The starting design was a nanobody that lay along an exposed strand of its target, a chromosome organization and biogenesis-related protein from Trichosporon asahii var. asahii. All structures and binding effects described here were computed, and none was measured in an experiment.

Target sequence: MADPSSSGSGPRQLPVNLFTRSDSYAIPQSTYFIPADWRRFQLSELINKVLGHGGDSGVAPVPFDFVVEGEVLRGSLENWVKRHRGDDEETAISIEYMQSVMPPTEAGRWEQEDWVSGISLQRKG

Starting nanobody: QVQLQESGGGLVQAGGSLRLSCAASGSTSSIKFMGWYRQAPGKEREFVATISSGGSTLYADSVKGRFTISRDNAKNTVYLQMNSLKPEDTAVYYCAVTLSLVWNVNGDPDYWGQGTQVTVSS

Folding the sequences together gives this model.
């Protein structure tokens, strides 16, 4: 029925303002246009790229979580927009980011989890 | 390579309107954003408005509600309708194009036009 397997470049772009309360992970304030179907993983990759983490930099990527105007991001930005915004979405979306905390449910061992997978392999899309 | 040709600038009285146009040519299929920046004498160039290939728009606060950006994808042309013009809007207006899907609006676009002068008299 629908196109559930659309890639990260399928939906429209959304203007976002990214900020953090951590001085060590702060990036210059600006508005970014990003694909609407991005989730926590793609947003973490963006923040790490702006910070210069990963690649041949010698600094490992940091996993981040995101709070979109007071709500923890669980799915895509597009899903958040559908739930919280009307047809008039010309205003940039405020997104707070912070270093991820490991899930407390794994008693001494790691399991594949959405918010932990910023470090582990995860299927895109 | 993308070439940009601006038109529509001029002299107008405060409260008046102008419509700027910018036609893109060359490798236009890779264009993700088309937009406008402006630079007044003695000031830094500032963002005015942008529109993505998918129709998403963003405006600087100083022009929101007065300026409207639109795009004709068949002609690879972007328009800036400027209403309720103020003397503070006086500047050289530059068309700009960005090829990247992820874009910081305060960063540099990939291609610039030569600029068109807009002068708003009081």
């Amino acid at each position: 029925m629908a196109d559930p397997s659309s890639s990260g470049s399928g939906p429209r772009q959304l203007p976002v303002n990214l900020f953090t309360r951590s001085d060590s992970y702060a990036i210059p304030q600006s508005t970014y246009f990003i694909p609407a179907d991005w989730r926590r993983f793609q947003l973490s990759e963006l923040i790490n790229k702006v910070l210069g983490h990963g690649g041949d930099s010698g600094v490992a990527p940091v996993p981040f979580d995101f709070v979109v105007e007071g709500e923890v991001l669980r799915g895509s930005l597009e899903n958040w927009v559908k739930r919280h915004r009307g047809d008039d979405e010309e205003t940039a979306i405020s997104i707070e980011y912070m270093q991820s905390v490991m899930p407390p449910t794994e008693a001494g061992r790691w399991e594949q989890e959405d918010w932990v997978s910023g470090i582990s392999l995860q299927r895109k899309g | 390579q993308v070439q940009l040709q601006e038109s529509g600038g001029g002299l107008v009285q405060a409260g008046g309107s102008l419509r700027l146009s910018c036609a893109a040519s060359g490798s236009t299929s890779s264009i993700k954003f088309m937009g406008w920046y402006r630079q007044a004498p003695g000031k830094e160039r500032e963002f005015v408005a942008t529109i993505s290939s998918g129709g998403s728009t963003l405006y600087a606060d100083s022009v929101k509600g007065r300026f409207t950006i639109s795009r004709d994808n068949a002609k690879n042309t972007v328009y800036l309708q400027m209403n309720s013009l103020k003397p503070e809007d006086t500047a050289v207006y530059y068309c700009a194009v960005t090829l990247s899907l992820v874009w910081n609006v305060n960063g540099d676009p990939d291609y610039w036009g030569q600029g068109t002068q807009v002068t708003v008299s009081s």

Numbering runs sequentially along each chain rather than following an antibody scheme, and residues belong to the nanobody unless labelled as the target's. In CDR3, W103 and V105 formed backbone hydrogen bonds with target F33 and T31, much as neighbouring strands pair in a sheet. Beside them, L101 touched target P35, V102 touched target W38, and N104 met target S30 and Y32. The nanobody's own F33 in CDR1, together with T50, S56 and L58 in CDR2, gathered around the ring of target F33. S56 also hydrogen-bonded to the backbone of target Q13, and T57 to target E90.

The first mutant was F33W+V102I+N106L. F33 had rested on target Q13 and F33, V102 on target W38, and N106 had only grazed target Q29 and S30. The combination was predicted to impair binding. No reliable pose emerged, so although added bulk may have crowded the interface, no single replacement could be blamed.

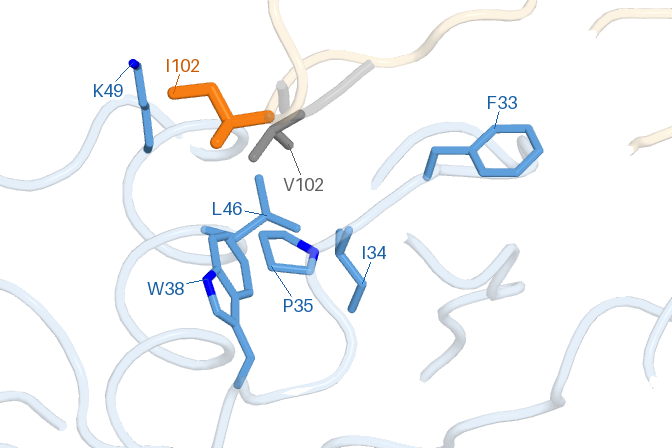
V102I laid onto the earlier pose near target I34, P35, W38 and L46, with the old side chain gray, the new one orange and target residues blue. These views use one predicted model apiece and draw its polar contacts as dashes; a bond that most other predictions lack is treated as absent in the text.

L58W put a large aromatic group where leucine had lain against target T31 and F33. Predicted binding stayed about the same. The model could not place this mutant with confidence, leaving the fit of the tryptophan unknown.

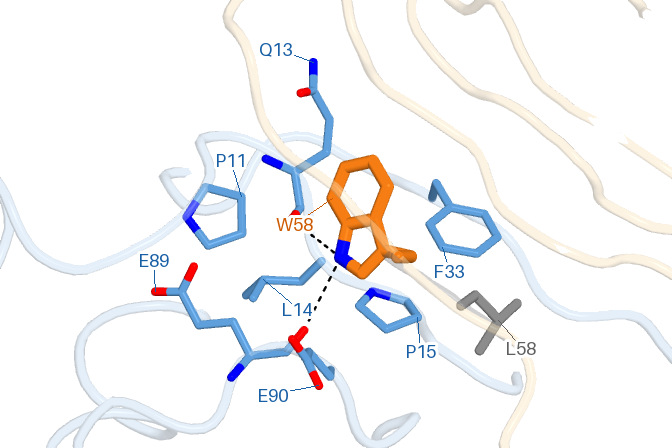
L58W with target Q13, P15, F33 and E90.

S56E+L58Y+L101V altered the serine bonded to target Q13, the leucine on target T31 and F33, and the leucine on target P35. By the model, it was about as likely to bind as the starting design. E56 lay against target R12 and gave up the serine's contacts, Y58 added a hydrogen bond to target T31, and V101 still touched target P35. Gains and losses may have cancelled.

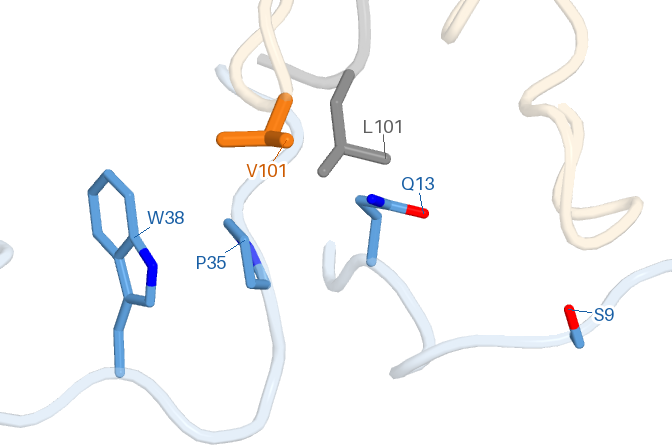
L101V with target Q13, P35 and W38.

In F33L+L58K+N104G, two of the side chains around target F33 changed, along with the asparagine that bonded to target S30 and leaned on target Y32. This mutant was predicted to bind worse, and its pose was uncertain. Glycine has no side chain to make those contacts and lysine brings charge to a nonpolar patch, but their effects could not be separated.

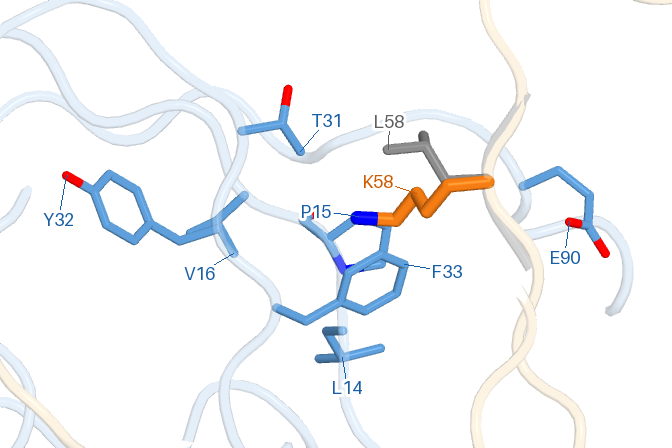
L58K laid onto the earlier pose, with target P15, T31, F33 and E90.

L101P replaced only the CDR3 leucine that touched target P35. It was predicted to stabilize the complex greatly and became the best design so far. Proline kept that contact, while S56 settled against target Q13, V102 reached target Y32, and N106 gained a backbone hydrogen bond to target S30. W103 lost its packing against target F33. A more compact residue, or a stiffer backbone, may have let the loop seat more closely.

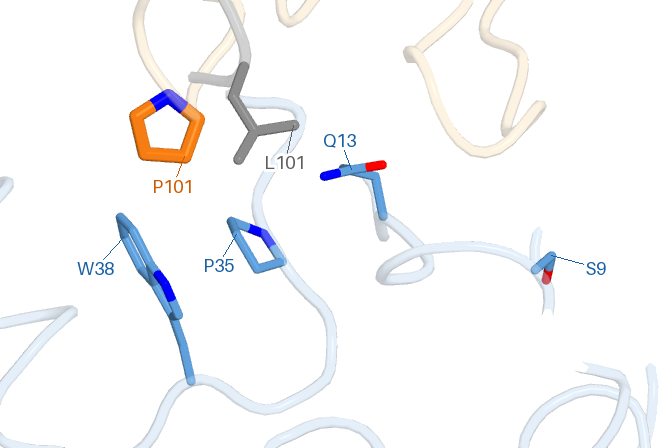
L101P with target Q13, P35 and W38.

With P101 carried forward, L58Y was tried alone, at a leucine that now touched target P15 and F33. The mutant was predicted to bind far worse. Tyrosine kept only the contact with target F33, and T50 lost its own contact with that ring. The larger side chain may have fitted poorly among these particular neighbours.

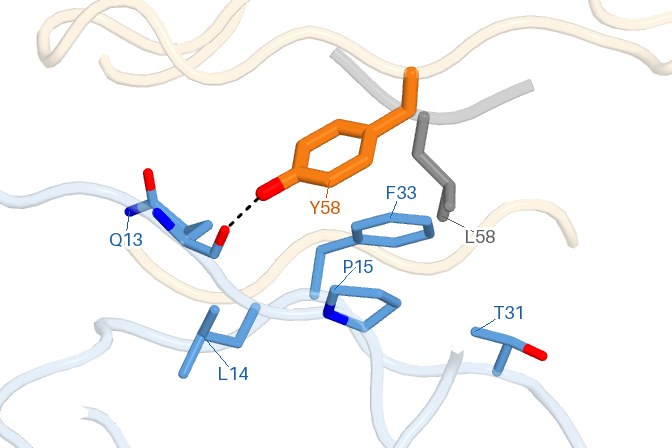
L58Y with target P15, T31 and F33.

V102L lengthened a valine nestled among target Y32, I34, W38 and L46. The model made this mutant much less likely to bind and found no dependable pose. Leucine is also hydrophobic, but it is longer and branches farther from the backbone, so this pocket probably selected for shape as well.

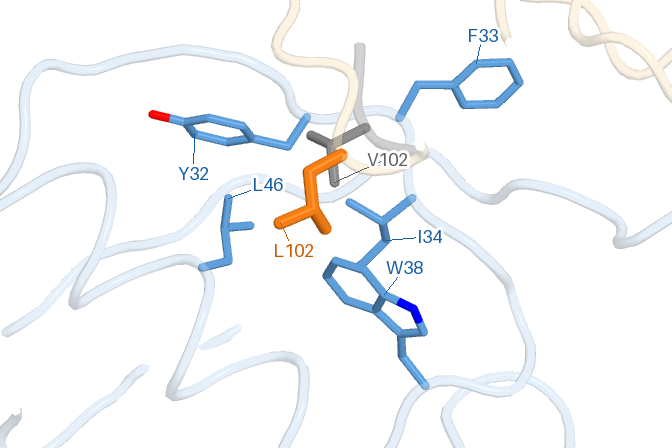
V102L laid onto the earlier pose, with target Y32, I34, W38 and L46.

F33L removed the CDR1 ring that had rested on target Q13 and F33. It was predicted to impair binding severely. Leucine reached only target F33, and the nanobody shifted, separating S56 from its packing partners and P101 from target P35. In this setting the ring seems to have helped hold the orientation.

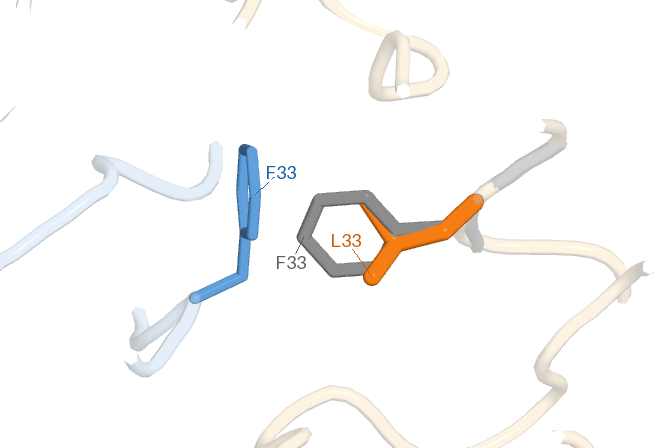
F33L with target F33, the old nanobody laid onto the new pose.

N104D gave a negative charge to the position that bonded to target S30 and leaned on target Y32. The predicted complex was strongly destabilized. Aspartate kept both contacts, so the local picture did not explain the loss. Elsewhere, P101 left target P35, V102 left target Y32, and the N106 backbone bond to target S30 gave way to a different hydrogen bond, suggesting that the loop sat differently.

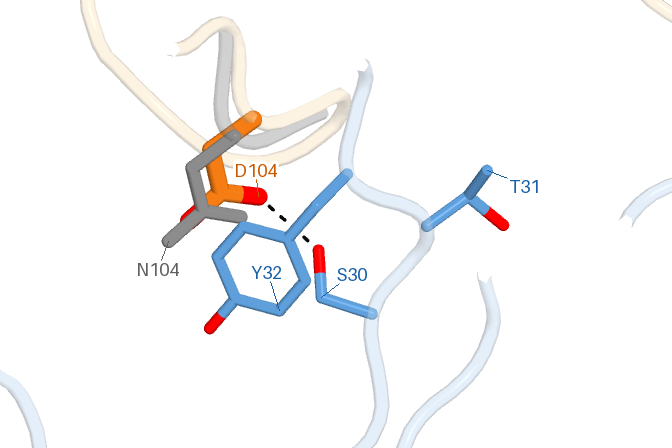
N104D with target S30, T31 and Y32.

F33V+P101M+V105T changed the ring on target Q13 and F33, the proline on target P35, and the valine paired with target T31. Binding was predicted to be much worse, with no trustworthy pose. Lost bulk at position 33, extra length at 101 and new polarity at 105 could each have contributed.

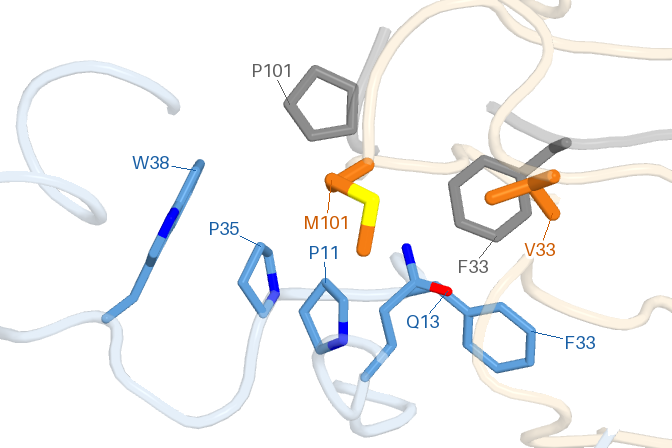
P101M and F33V with target Q13, F33, P35 and W38.

F33R placed arginine where phenylalanine had met target Q13 and F33. By the model, the mutant was far less likely to bind. Its placement was unresolved, but a long, charged side chain plausibly suited the nonpolar cluster around target F33 poorly.

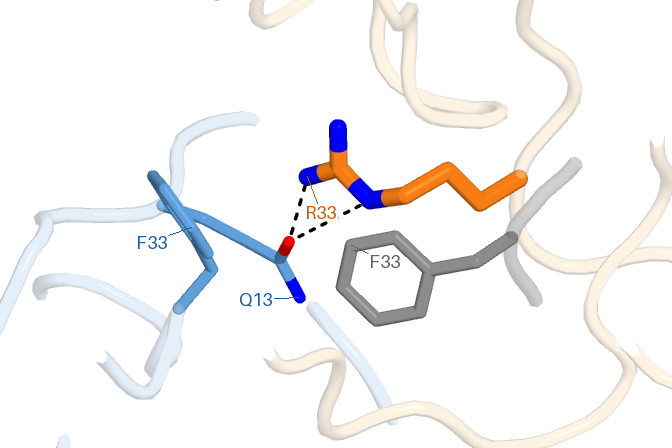
F33R with target Q13 and F33.

F33L+P101L+N104D restored the original leucine beside target P35, while changing the ring on target Q13 and F33 and the asparagine on target S30 and Y32. It was predicted to impair binding greatly. L33 touched target F33, D104 kept the asparagine's contacts, and L101 added packing and a backbone hydrogen bond at target Q13. However, the pose moved, and CDR2 lost packing against target Q13, P15 and F33, which may have outweighed the gains.

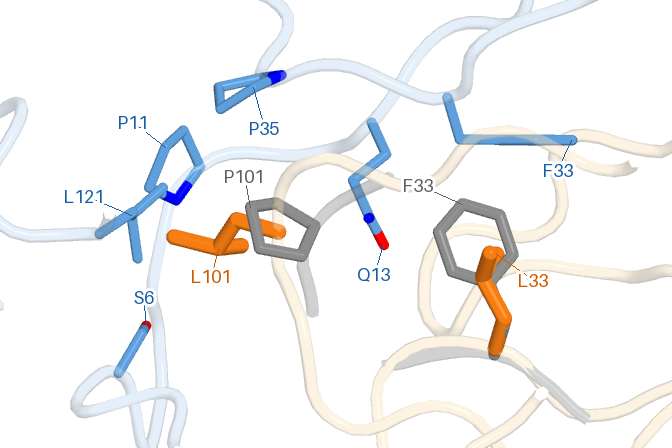
P101L and F33L with target Q13, F33 and P35, the old nanobody laid onto the new pose.

V105N made a polar residue of the valine that lay on target T31 and paired with its backbone. This was predicted to destabilize the complex severely, and the model settled on no clear arrangement. Valine favors an extended strand more than asparagine does, so the pairing may have suffered along with the packing.

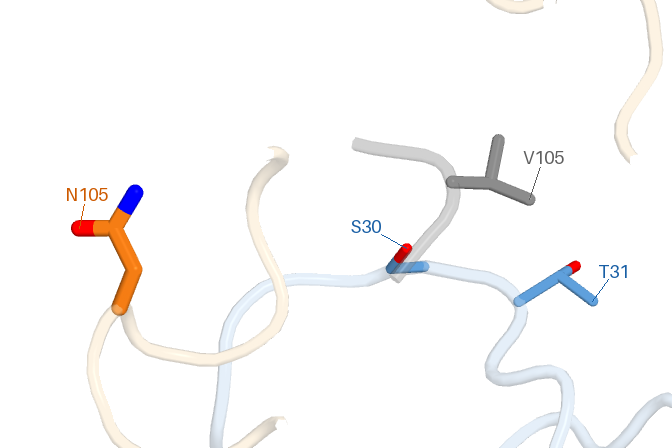
V105N laid onto the earlier pose, with target S30 and T31.

F33L+L58Y+N104D combined replacements at the ring on target Q13 and F33, the leucine on target P15 and F33, and the asparagine on target S30 and Y32. Although each had fared far worse alone, together they were predicted to improve binding, and this became the best design so far. Y58 spanned target P15, T31 and F33, L33 touched target F33, and D104 retained both contacts. P101 gained a backbone hydrogen bond to target Q13, while V102 lost touch with target Y32. Shrinking position 33 may have accommodated a larger residue at 58, but no mutant isolated that pair or showed what aspartate added.

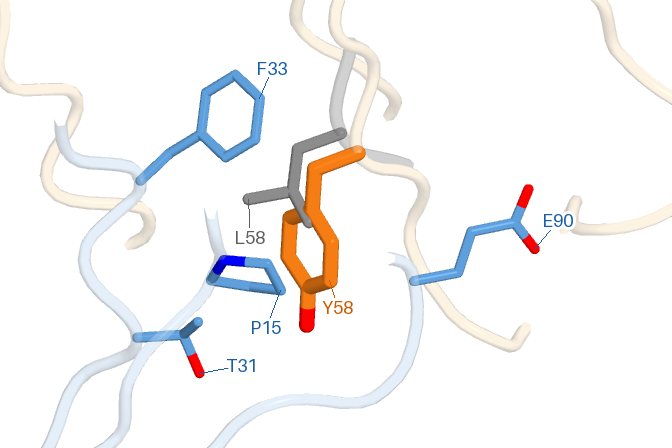
L58Y with target P15, T31, F33 and E90.

On this new background, P101S exchanged the proline that touched target P35 and bonded to target Q13. Predicted binding was essentially unchanged, and proline was retained. Serine made both contacts, suggesting that small size mattered more here than the proline ring.

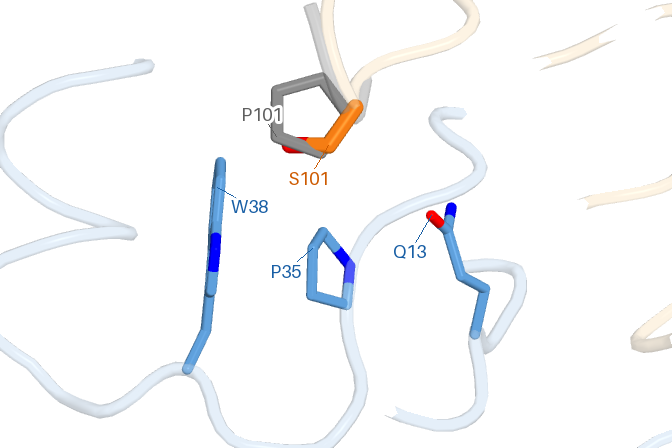
P101S with target Q13, P35 and W38.

Y58F+D104Y+N106L altered the tyrosine across target P15, T31 and F33, the aspartate on target S30 and Y32, and an asparagine now bonded to target Q29 and S30. The mutant was much less likely to bind, by the model, and could not be positioned reliably. Replacing two small polar groups with bulkier, greasier ones may have disrupted the hydrogen bonds along the target loop, though Y58F could also have contributed.

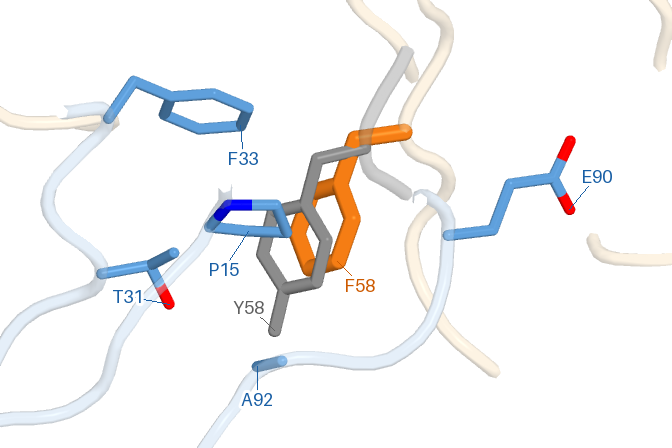
Y58F with target P15, T31, F33 and E90.

T50I+S52I+Y58E reworked CDR2, where T50 had touched target F33, S52 target Q13, and Y58 target P15, T31 and F33. It was predicted to bind far worse. Both isoleucines kept the old partners, but E58 packed only on target F33 and sat near the like charge of target E90. The pose shifted, pulling L33 off target F33 and S56 off target Q13. Repulsion and added bulk were both plausible causes.

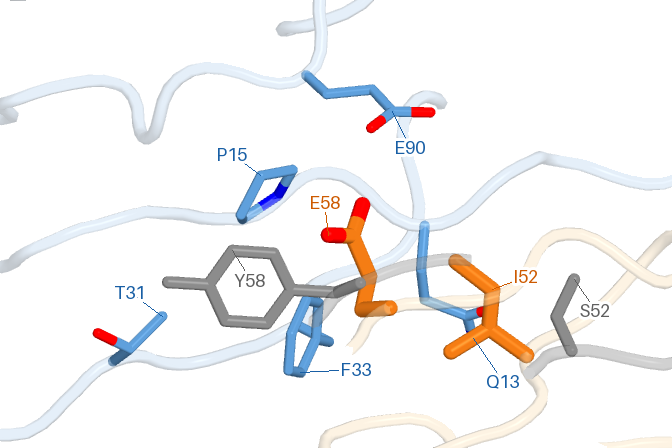
Y58E and S52I with target Q13, P15, T31, F33 and E90.

P101R introduced a long, charged side chain at the proline that met target Q13 and P35. A large loss of binding was predicted. Arginine still touched target P35, but the backbone bond to target Q13 disappeared and the nanobody moved, taking V102 off target I34 and breaking the N106 bond to target Q29. The site probably had too little room for it.

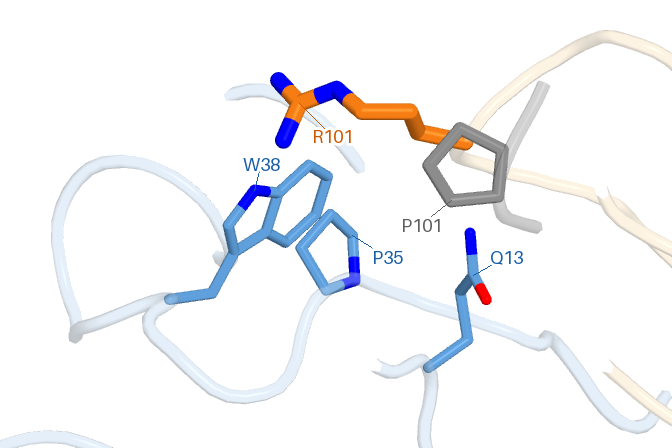
P101R with target Q13, P35 and W38.

The best design overall was F33L+L58Y+L101P+N104D. It was predicted to bind far better than the starting nanobody, and its interface was modelled with confidence.

Final nanobody: QVQLQESGGGLVQAGGSLRLSCAASGSTSSIKLMGWYRQAPGKEREFVATISSGGSTYYADSVKGRFTISRDNAKNTVYLQMNSLKPEDTAVYYCAVTLSPVWDVNGDPDYWGQGTQVTVSS

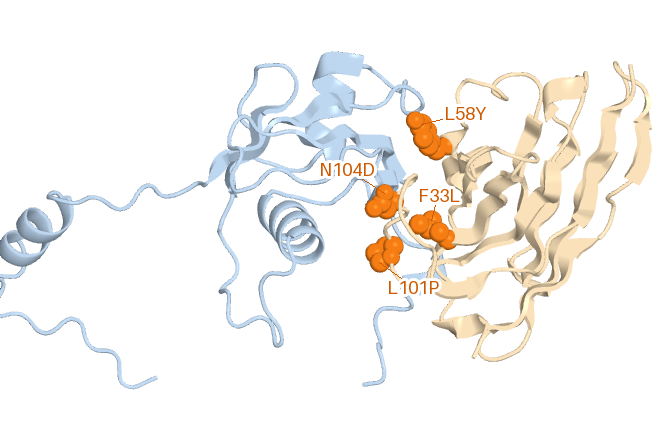
The whole final complex, with the target pale blue, the nanobody pale orange and side chains that differ from the start as orange spheres.

For this target, the predictions favored a CDR3 that paired with the backbone of target T31 and F33 through V105 and W103. They favored a compact proline or serine at 101 beside target P35, valine at 102 against target I34 and W38, and valine at 105. Small polar side chains appeared to suit 104 and 106 along target Q29 to Y32, with aspartate at 104 favored only alongside L33 and Y58. Around target F33, they favored uncharged packing of matched size, with L33 and Y58 in the best combination and the small T50, S52 and S56 covering target F33 and Q13.

The predictions argued against arginine at 33 or 101, leucine at 102 and asparagine at 105, and less directly against charge at 58. They also favored judging neighbouring replacements together, since three that were each predicted to impair binding were predicted to improve it when combined.